# Editing a minibinder against an archaeal nascent polypeptide-associated complex protein

The starting design was a 77-residue minibinder with one strand and two helices, set against the nascent polypeptide-associated complex protein of a Thermoproteota archaeon. Nothing was tested at the bench: structures and outcomes alike were computed.

Target sequence: MFRRGINRETLRMLQRMGVSFENLEGVEEVVLKFKDKTIILKNPEVMVTKISGQKLYQIAASEEIEEKTEFVPNEEDIQLVMQQANATREEAINALKETEGDIASAIVLIKARKQ

Starting design: SNNPPRIFVPAGKRMSRADIRELRELKERAEELLEEVERSDLSDEEREESERQLKRLIEALKFFIERGERELAAASQ

Predicted starting complex, target first:
């Protein structure tokens, strides 16, 4: 016949095995950044399990938002498009964004628009 | 396909075979404790809480063991 103290005995065993559980309070969001997107986990429950110096995070959230990361042209490509297409900085930036960094396509796009 | 918990593990020190053996032993003991708790005469609330904690521990140990074994296999290939 099992006794009411088994939960205390279980806890003692876990402590001997070097285990701890911690709920991280006050976490408002968890952000996962990828090259082409960002995932935001809102109001998550974050649990940390530590075992003999190892950590594991278990994250549960009822709301997950995915945002596509906009391409950001580098300065060298902007200047090249400006020079080759005889374009303003704004025109070069927009064309590079529309072509996802393809310089030749951006130049062609700008020239097609300047009729 | 929506809303399973996400598991994230920080980059850690590479585990030796001895480390992996210790984790397996720990997992076996945790599994034995889970069986004892499942058969116990604890209140439903106490039993469910203990089961939840042990299942979380077993899941974490399984993850670390599997990662460690993959790292060792890659190193010997």
């Amino acid at each position: 016949m099992f006794r009411r103290g088994i939960n205390r005995e279980t806890l003692r065993m876990l402590q001997r095995m070097g285990v701890s559980f911690e709920n991280l309070e006050g976490v408002e969001e968890v952000v996962l950044k990828f090259k082409d997107k960002t995932i935001i986990l809102k109001n998550p429950e974050v649990m940390v399990t530590k075992i003999s110096g190892q950590k594991l995070y278990q994250i549960a959230a009822s709301e997950e938002i995915e945002e596509k990361t906009e391409f950001v042209p580098n300065e060298e490509d902007i200047q090249l498009v400006m020079q080759q297409a005889n374009a303003t900085r704004e025109e070069a930036i927009n064309a590079l964004k529309e072509t996802e960094g393809d310089i030749a396509s951006a130049i062609v796009l700008i020239k097609a628009r300047k009729q | 396909s929506n809303n399973p918990p996400r598991i994230f593990v920080p980059a850690g020190k590479r585990m030796s075979r001895a480390d992996i053996r210790e984790l397996r032993e720990l997992k076996e003991r945790a599994e034995e404790l889970l069986e004892e708790v499942e058969r116990s005469d604890l209140s439903d609330e106490e039993r469910e809480e203990s089961e939840r904690q042990l299942k979380r521990l077993i899941e974490a140990l399984k993850f670390f063991i599997e990662r460690g074994e993959r790292e060792l296999a890659a190193a010997s290939q």

The binder's strand ran along the target's sheet, with backbone hydrogen bonds from binder R6 to target I59 and from binder F8 to target Y57. Its first helix rested on target M13, M17 and I51. Its second covered a largely hydrophobic surface including target L14, V19, F21, M47, I51 and L56. All edits below are to the binder.

## Round 1: P4F/E49Q/Q53L

With P4F/E49Q/Q53L, the binder was predicted to hold the target about as firmly as before, so the starting design stayed. Binder Q53 had rested on target F21; in a shifted pose, leucine also reached target I6, L14 and M47. Binder Q49 met target G5, and F4 grazed target I59. The added contacts brought no net benefit.

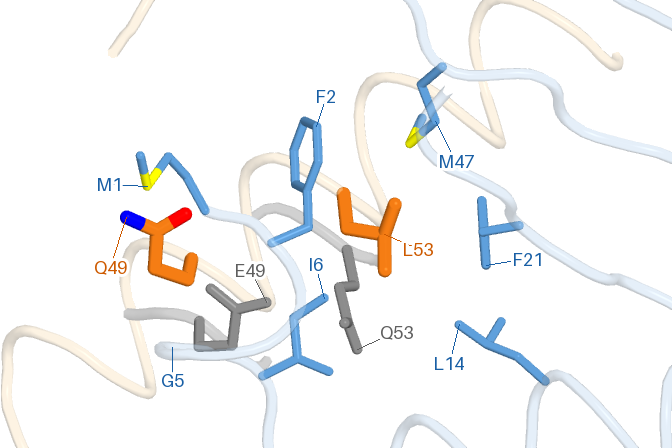
Q53L and E49Q near target G5, I6, L14, F21 and M47, with old side chains gray, new ones orange and target residues blue. The close-ups each come from a single predicted structure, whose polar contacts are dashed; a bond that most other predictions lack is treated as absent in the text.

## Round 2: R39V/S40V/L57N/F64D

When R39V/S40V/L57N/F64D was introduced, predicted binding declined, and the binder could not be placed reliably. Binder L57 had covered target L14 and V19, and F64 had lain across target I51, Q54, K55 and L56. Polar replacements probably suited these surfaces poorly, though neither was tried alone. Binder positions 39 and 40 had made no lasting contact.

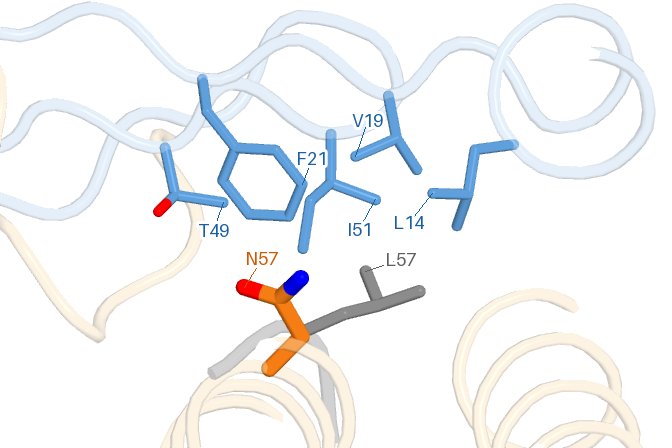
L57N laid onto the earlier pose, beside target L14, V19, F21 and I51.

## Round 3: D41E/L42I

For D41E/L42I, computed binding was steady. Binder loop position 41 stayed clear of the target, while position 42 traded target R4 and I6 for N7. This loop apparently tolerated conservative changes.

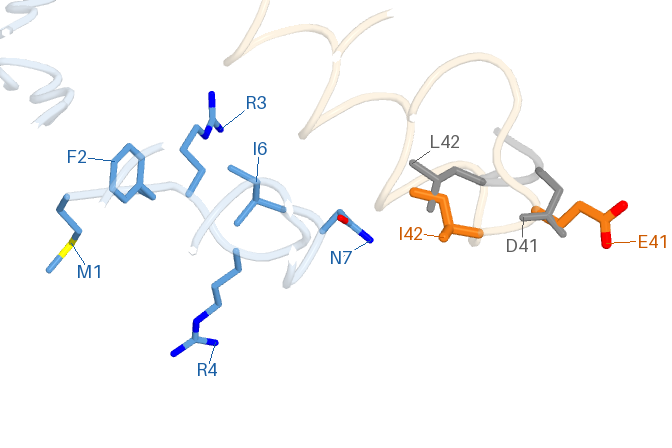
L42I and D41E near target R4, I6 and N7.

## Round 4: F8T/A30K/S40D/L42F

The predicted outcome of F8T/A30K/S40D/L42F was a loss, with no dependable pose. Binder F8 had lain against target Y57, L42 against target R4 and I6, and A30 had just reached target M17. Threonine offers less surface than phenylalanine, and lysine may have crowded the methionine, but the cause could not be isolated.

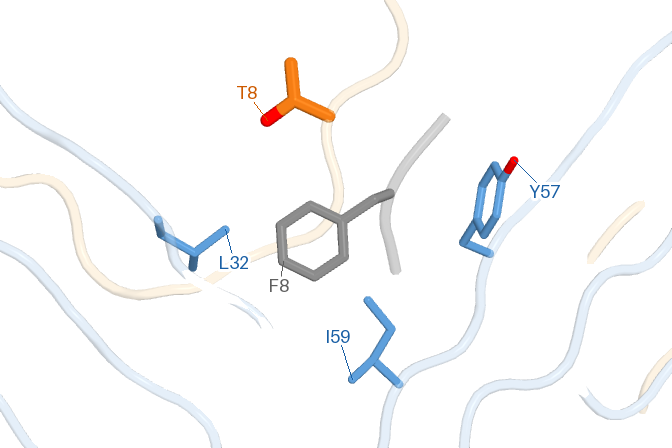
F8T laid onto the earlier pose, beside target L32, Y57 and I59.

## Round 5: R6Q/L33F/D41E/A60L

For R6Q/L33F/D41E/A60L, expected binding was on par with the best design so far. Binder Q6 lacked the arginine's salt bridge to target E64. The pose shifted: binder I7 took over the backbone bond to target I59, and F8 lost its bond to target Y57. Binder F33 added target T10 to its contact with M13, while L60 stayed on target L56. The salt bridge appeared dispensable in this combination.

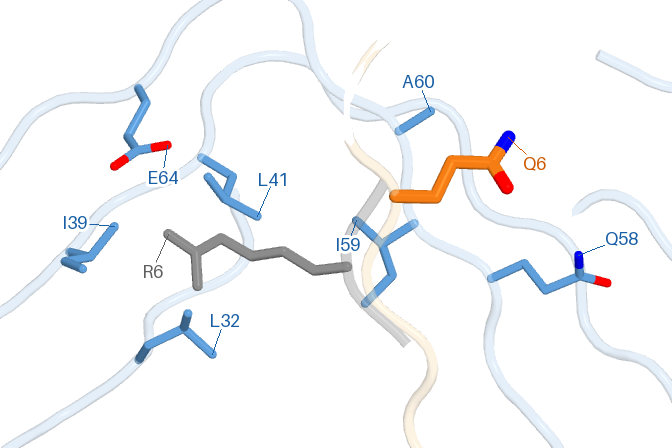
R6Q near target L41, I59 and E64.

## Round 6: F8K/D19N/F64L

F8K/D19N/F64L left modelled affinity essentially unchanged. Binder K8 let go of target Y57, and L64 kept only target L56 from the phenylalanine's broad footprint. Binder R6 also lost its contacts, while N19 stayed off the interface. The contacts did not explain why these losses cost so little.

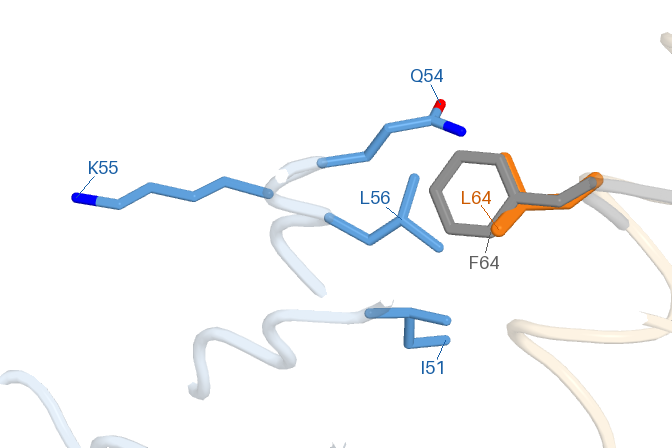
F64L beside target I51, Q54, K55 and L56.

## Round 7: L23H/E46S/S50A/L61Y

With L23H/E46S/S50A/L61Y, the binder was predicted to hold the target less firmly, and its position became uncertain. Binder L23 and L61 had both leaned on target I51, which may have suited histidine and tyrosine less well. S50A also removed the hydroxyl that had bonded to target N7.

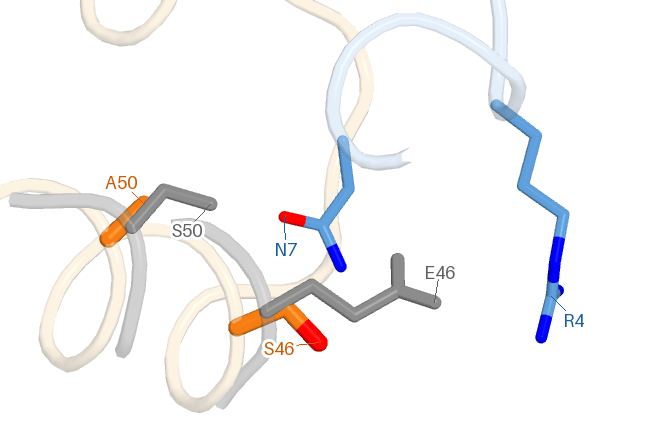
E46S and S50A laid onto the earlier pose, near target R4 and N7.

## Round 8: E36G/R52I

When E36G/R52I was introduced, predicted binding held steady. Binder E36 had only brushed target F2, and glycine gave that up. Binder position 52 had no lasting contact with either side chain, so little was at stake.

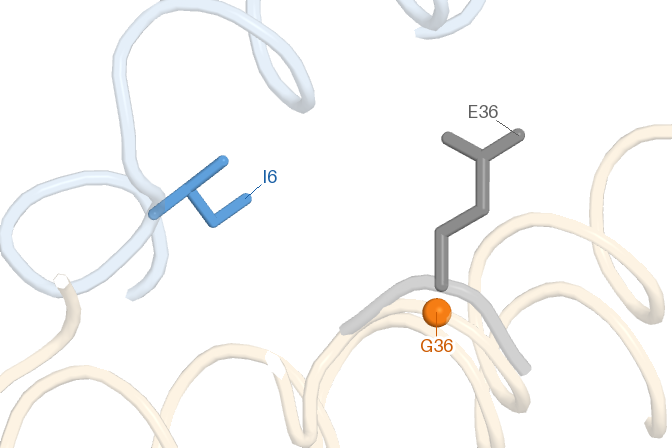
E36G near target I6.

## Round 9: N2F/F8K/A11V/F64L

For N2F/F8K/A11V/F64L, computed binding was far higher, and this became the best design so far. The strand slid into a new register, its backbone pairing binder I7 with target I59, V9 with target Y57 and V11 with target K55. Binder R6 lost its bonds. Where alanine had made no lasting contact, V11 also lay against target Y57. Binder K8 only skimmed the sheet, L64 settled on target Q54, and F2 stayed free.

Valine favors strand geometry and may have secured the longer pairing. F8K and F64L had brought no gain in round 6, which pointed toward A11V or the combination, though N2F could not be excluded.

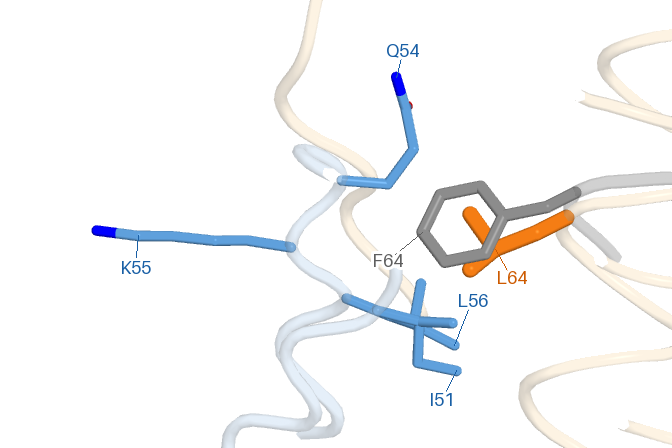
F64L beside target I51, Q54, K55 and L56.

## Round 10: G12D/L23F/L26K

The predicted outcome of G12D/L23F/L26K was a loss against the new best design. Binder F23 sat more fully on target S52, but D12 lost the glycine's light touch on target G53 and Q54, and binder M15 left target Q54. Binder K26 still met target M17, now bringing a charge to a nonpolar partner. That charge or a stiffer turn may have outweighed a new salt bridge from binder E49 to target R3.

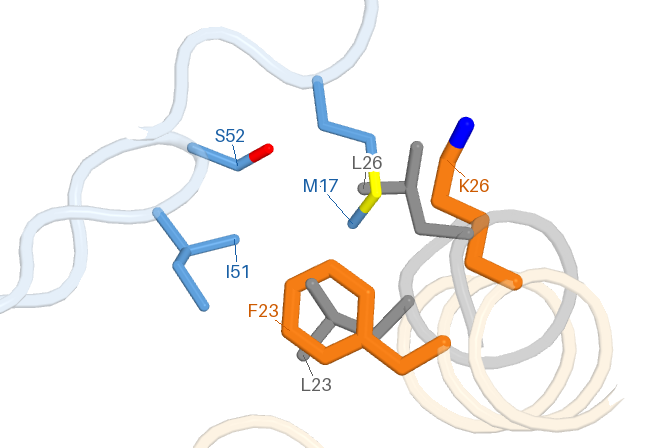
L26K and L23F near target M17, I51 and S52.

## Round 11: P4Y/E22N/L26W/L57F

For P4Y/E22N/L26W/L57F, expected binding was on par with the best design so far. Binder W26 spread from target M17 to L14, V19 and I51, and F57 added target F21 and T49. Binder N22 kept the hydrogen bond to target S52, while Y4 grazed target A60. The aromatics fitted, but contacts lost by binder R29, L42 and E49 may have offset them.

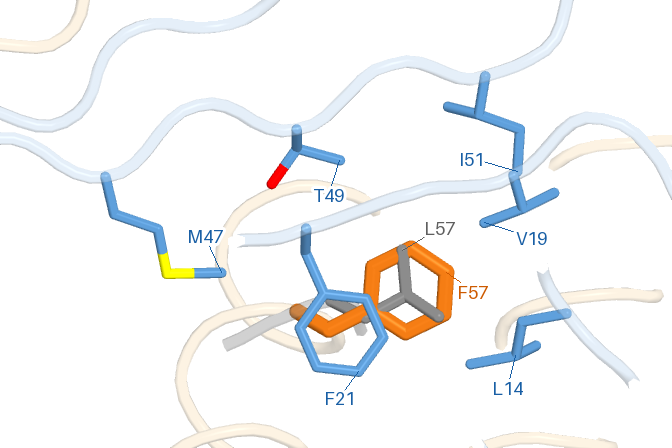
L57F among target V19, F21, T49 and I51.

## Round 12: L23F/Q53L

L23F/Q53L raised modelled affinity, and both edits were carried forward. Binder L23 had only brushed target I51 and S52; phenylalanine covered both and reached target Q54. Binder L53 kept the glutamine's partners, target I6 and F21, with a side chain that probably matched them better. Binder R56 gained hydrogen bonds to target N23 and the backbone of target E22 and V48, while binder E22 lost its bond to target S52. Each edit had appeared earlier in a set that brought no gain, so context evidently mattered.

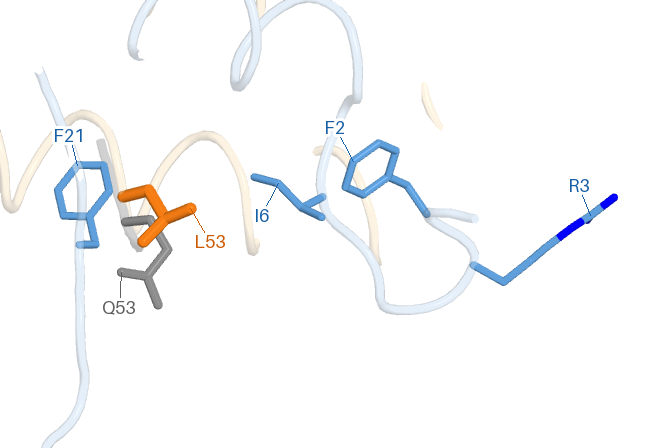
Q53L near target F2, I6 and F21.

## Round 13: I7F/V11W/E49L/R67Q

With I7F/V11W/E49L/R67Q, the binder was predicted to hold the target less firmly. Binder F7 and W11 kept their backbone bonds and added contacts, F7 with target L32, I39 and L41, and W11 with target K55. However, binder L49 left target G5 and I6, Q67 drew away from target Q54, and R56 lost its bonds to target V48 and T49. The bulkier strand may have disturbed how the second helix sat.

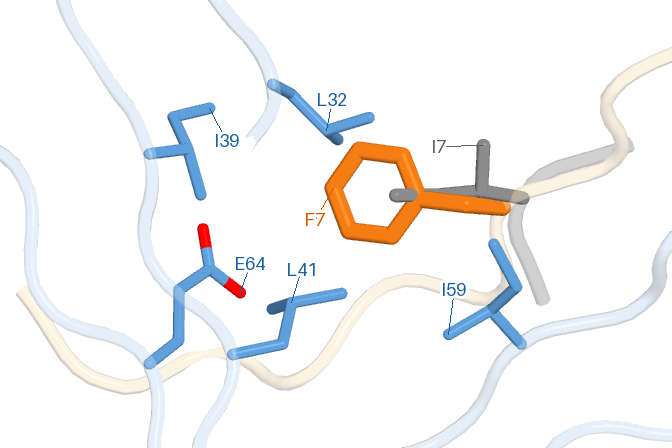
I7F near target L32, I39, L41 and I59.

## Round 14: R56A/E59Q/F63M

When R56A/E59Q/F63M was introduced, predicted binding declined sharply. Binder R56 had lain over target F21 and M47 while bonding to target E22, N23, V48 and T49. Alanine could make none of those side-chain bonds and hardly reached the surface. Binder positions 59 and 63 kept their partners, target Q58 and L56, making the arginine the most visible loss, though not a proven cause.

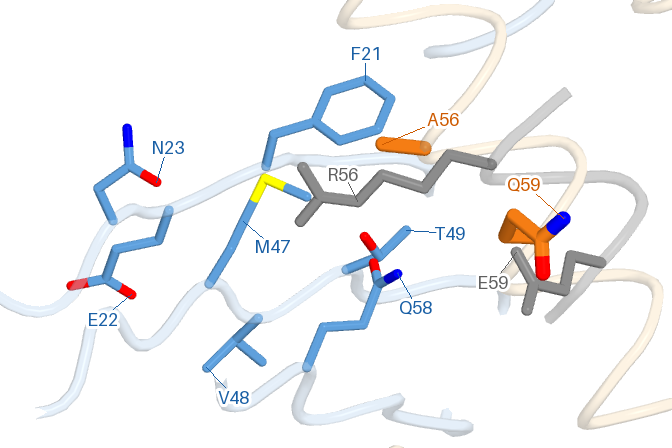
R56A and E59Q near target F21, N23, M47, T49 and Q58.

## Round 15: E46M/E49F/R56S

For E46M/E49F/R56S, computed binding was steady. Serine also gave up the hydrogen bonds of binder R56, and binder positions 46 and 49 lost touch with the target's N-terminal loop. Meanwhile, binder E22 and F23 gained target M17, and binder E25 gained target M13. These first-helix contacts may have compensated. Losing the arginine was therefore not always costly and could not by itself explain round 14.

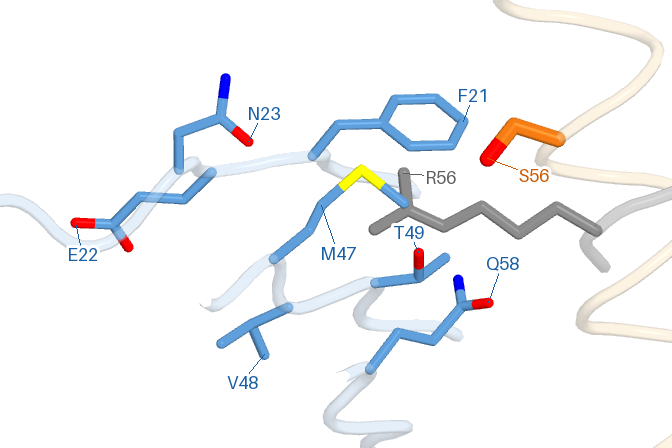
R56S near target F21, N23, M47 and Q58.

## Round 16: K8F/V11A/L53Q/L64F

The predicted outcome of K8F/V11A/L53Q/L64F was a large loss. These reversions restored the original register, with binder R6 bonded to target I59 and E64, and F8 to target Y57. Binder A11 lost its hold on target K55 and Y57, and Q53 only brushed target F21. Binder F64 regained broad contact with target Q54, K55 and L56, to no avail. The result suggested that strand register mattered more than aromatic coverage, and that the retained binder F2 could not sustain the newer pairing.

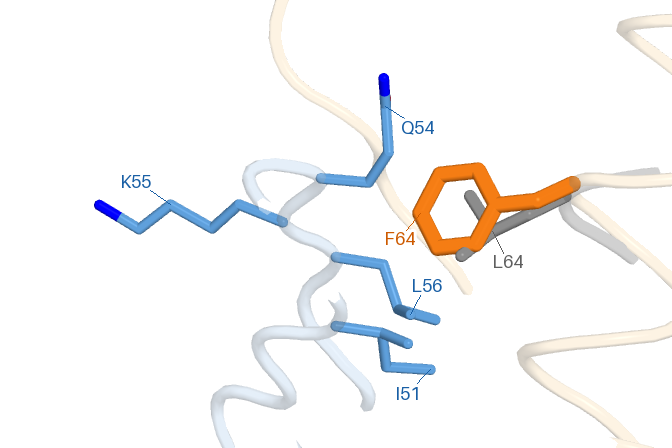
L64F beside target Q54, K55 and L56.

## Round 17: E49Q/L61V

For E49Q/L61V, expected binding was on par with the best design so far. Binder Q49 loosened its contact with target G5 and I6, and the shorter V61 only just reached target I51. Binder L26 picked up target V19, while R56 lost its bond to target E22. Modest trimming seemed tolerable here.

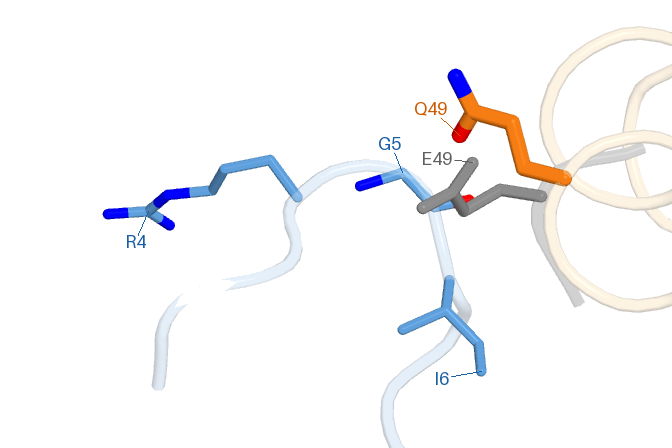
E49Q near target R4, G5 and I6.

## Round 18: P10A/L33T/F63Q

P10A/L33T/F63Q raised modelled affinity and was carried forward. Binder L33 had rested on target M13; threonine instead met target I6 and hydrogen-bonded to target T10, a sensible match between hydroxyl side chains. Binder Q63 kept contact with target L56. Binder A10 touched the sheet more lightly than proline had, but may have eased strand geometry. The first helix gained the same methionine contacts as in round 15, and no single edit could be credited.

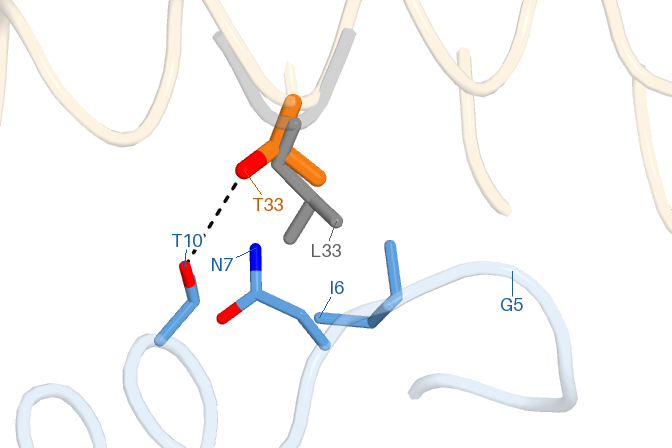
L33T near target I6, N7 and T10, with the old binder laid onto the new pose.

## Round 19: F23M/L53I/L61R/L64R

With F23M/L53I/L61R/L64R, the binder was predicted to hold the target far less firmly, and no trustworthy pose emerged. Binder F23 had spanned target M17, I51, S52 and Q54, and L53 had lain on target F2 and F21. Binder L61 and L64 had touched target I51 and Q54. Arginines beside that isoleucine were a plausible cause, although the other edits also reshaped interface side chains.

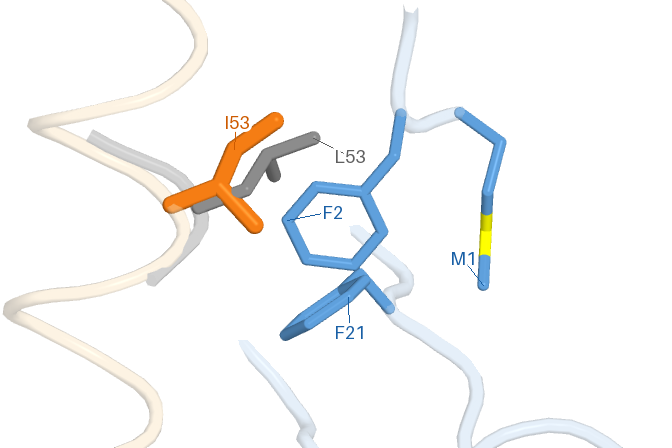
L53I laid onto the earlier pose, near target M1, F2 and F21.

## The resulting design

The round 18 design was the best overall, with a confidently modelled interface and far stronger predicted binding than the start. It carried N2F/F8K/P10A/A11V/L23F/L33T/Q53L/F63Q/F64L.

Final design: SFNPPRIKVAVGKRMSRADIREFRELKERAEETLEEVERSDLSDEEREESERLLKRLIEALKQLIERGERELAAASQ

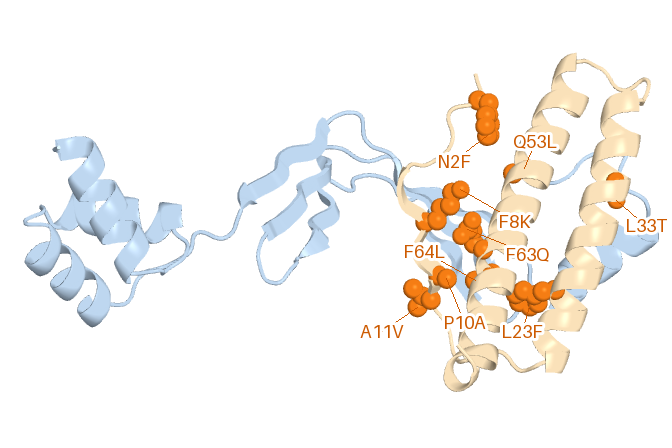
The whole final complex, with the target pale blue, the binder pale orange and side chains that differ from the start as orange spheres.

## What this target wants

The predictions favored a strand pairing binder positions 7, 9 and 11 with target I59, Y57 and K55, with isoleucine or valine at each. Across the helices, they favored hydrophobic side chains: binder F23, L57 and L61 around target I51, L26 on target M13, L14 and M17, and L53 on target F2 and F21. The best design also placed binder L64 on target Q54 and a small A60 against target T49 and L56.

Polar groups fitted where they had partners, as with binder T33 at target T10 and R56 at the target strands around N23 and T49, although one variant managed without the arginine.

The predictions argued against restoring the original strand register, and against sets that put polar or charged residues at binder positions 26, 57 or 61. Added aromatic bulk did not reliably help. Because edits always came in groups, these preferences are firmer for the combinations than for any single residue.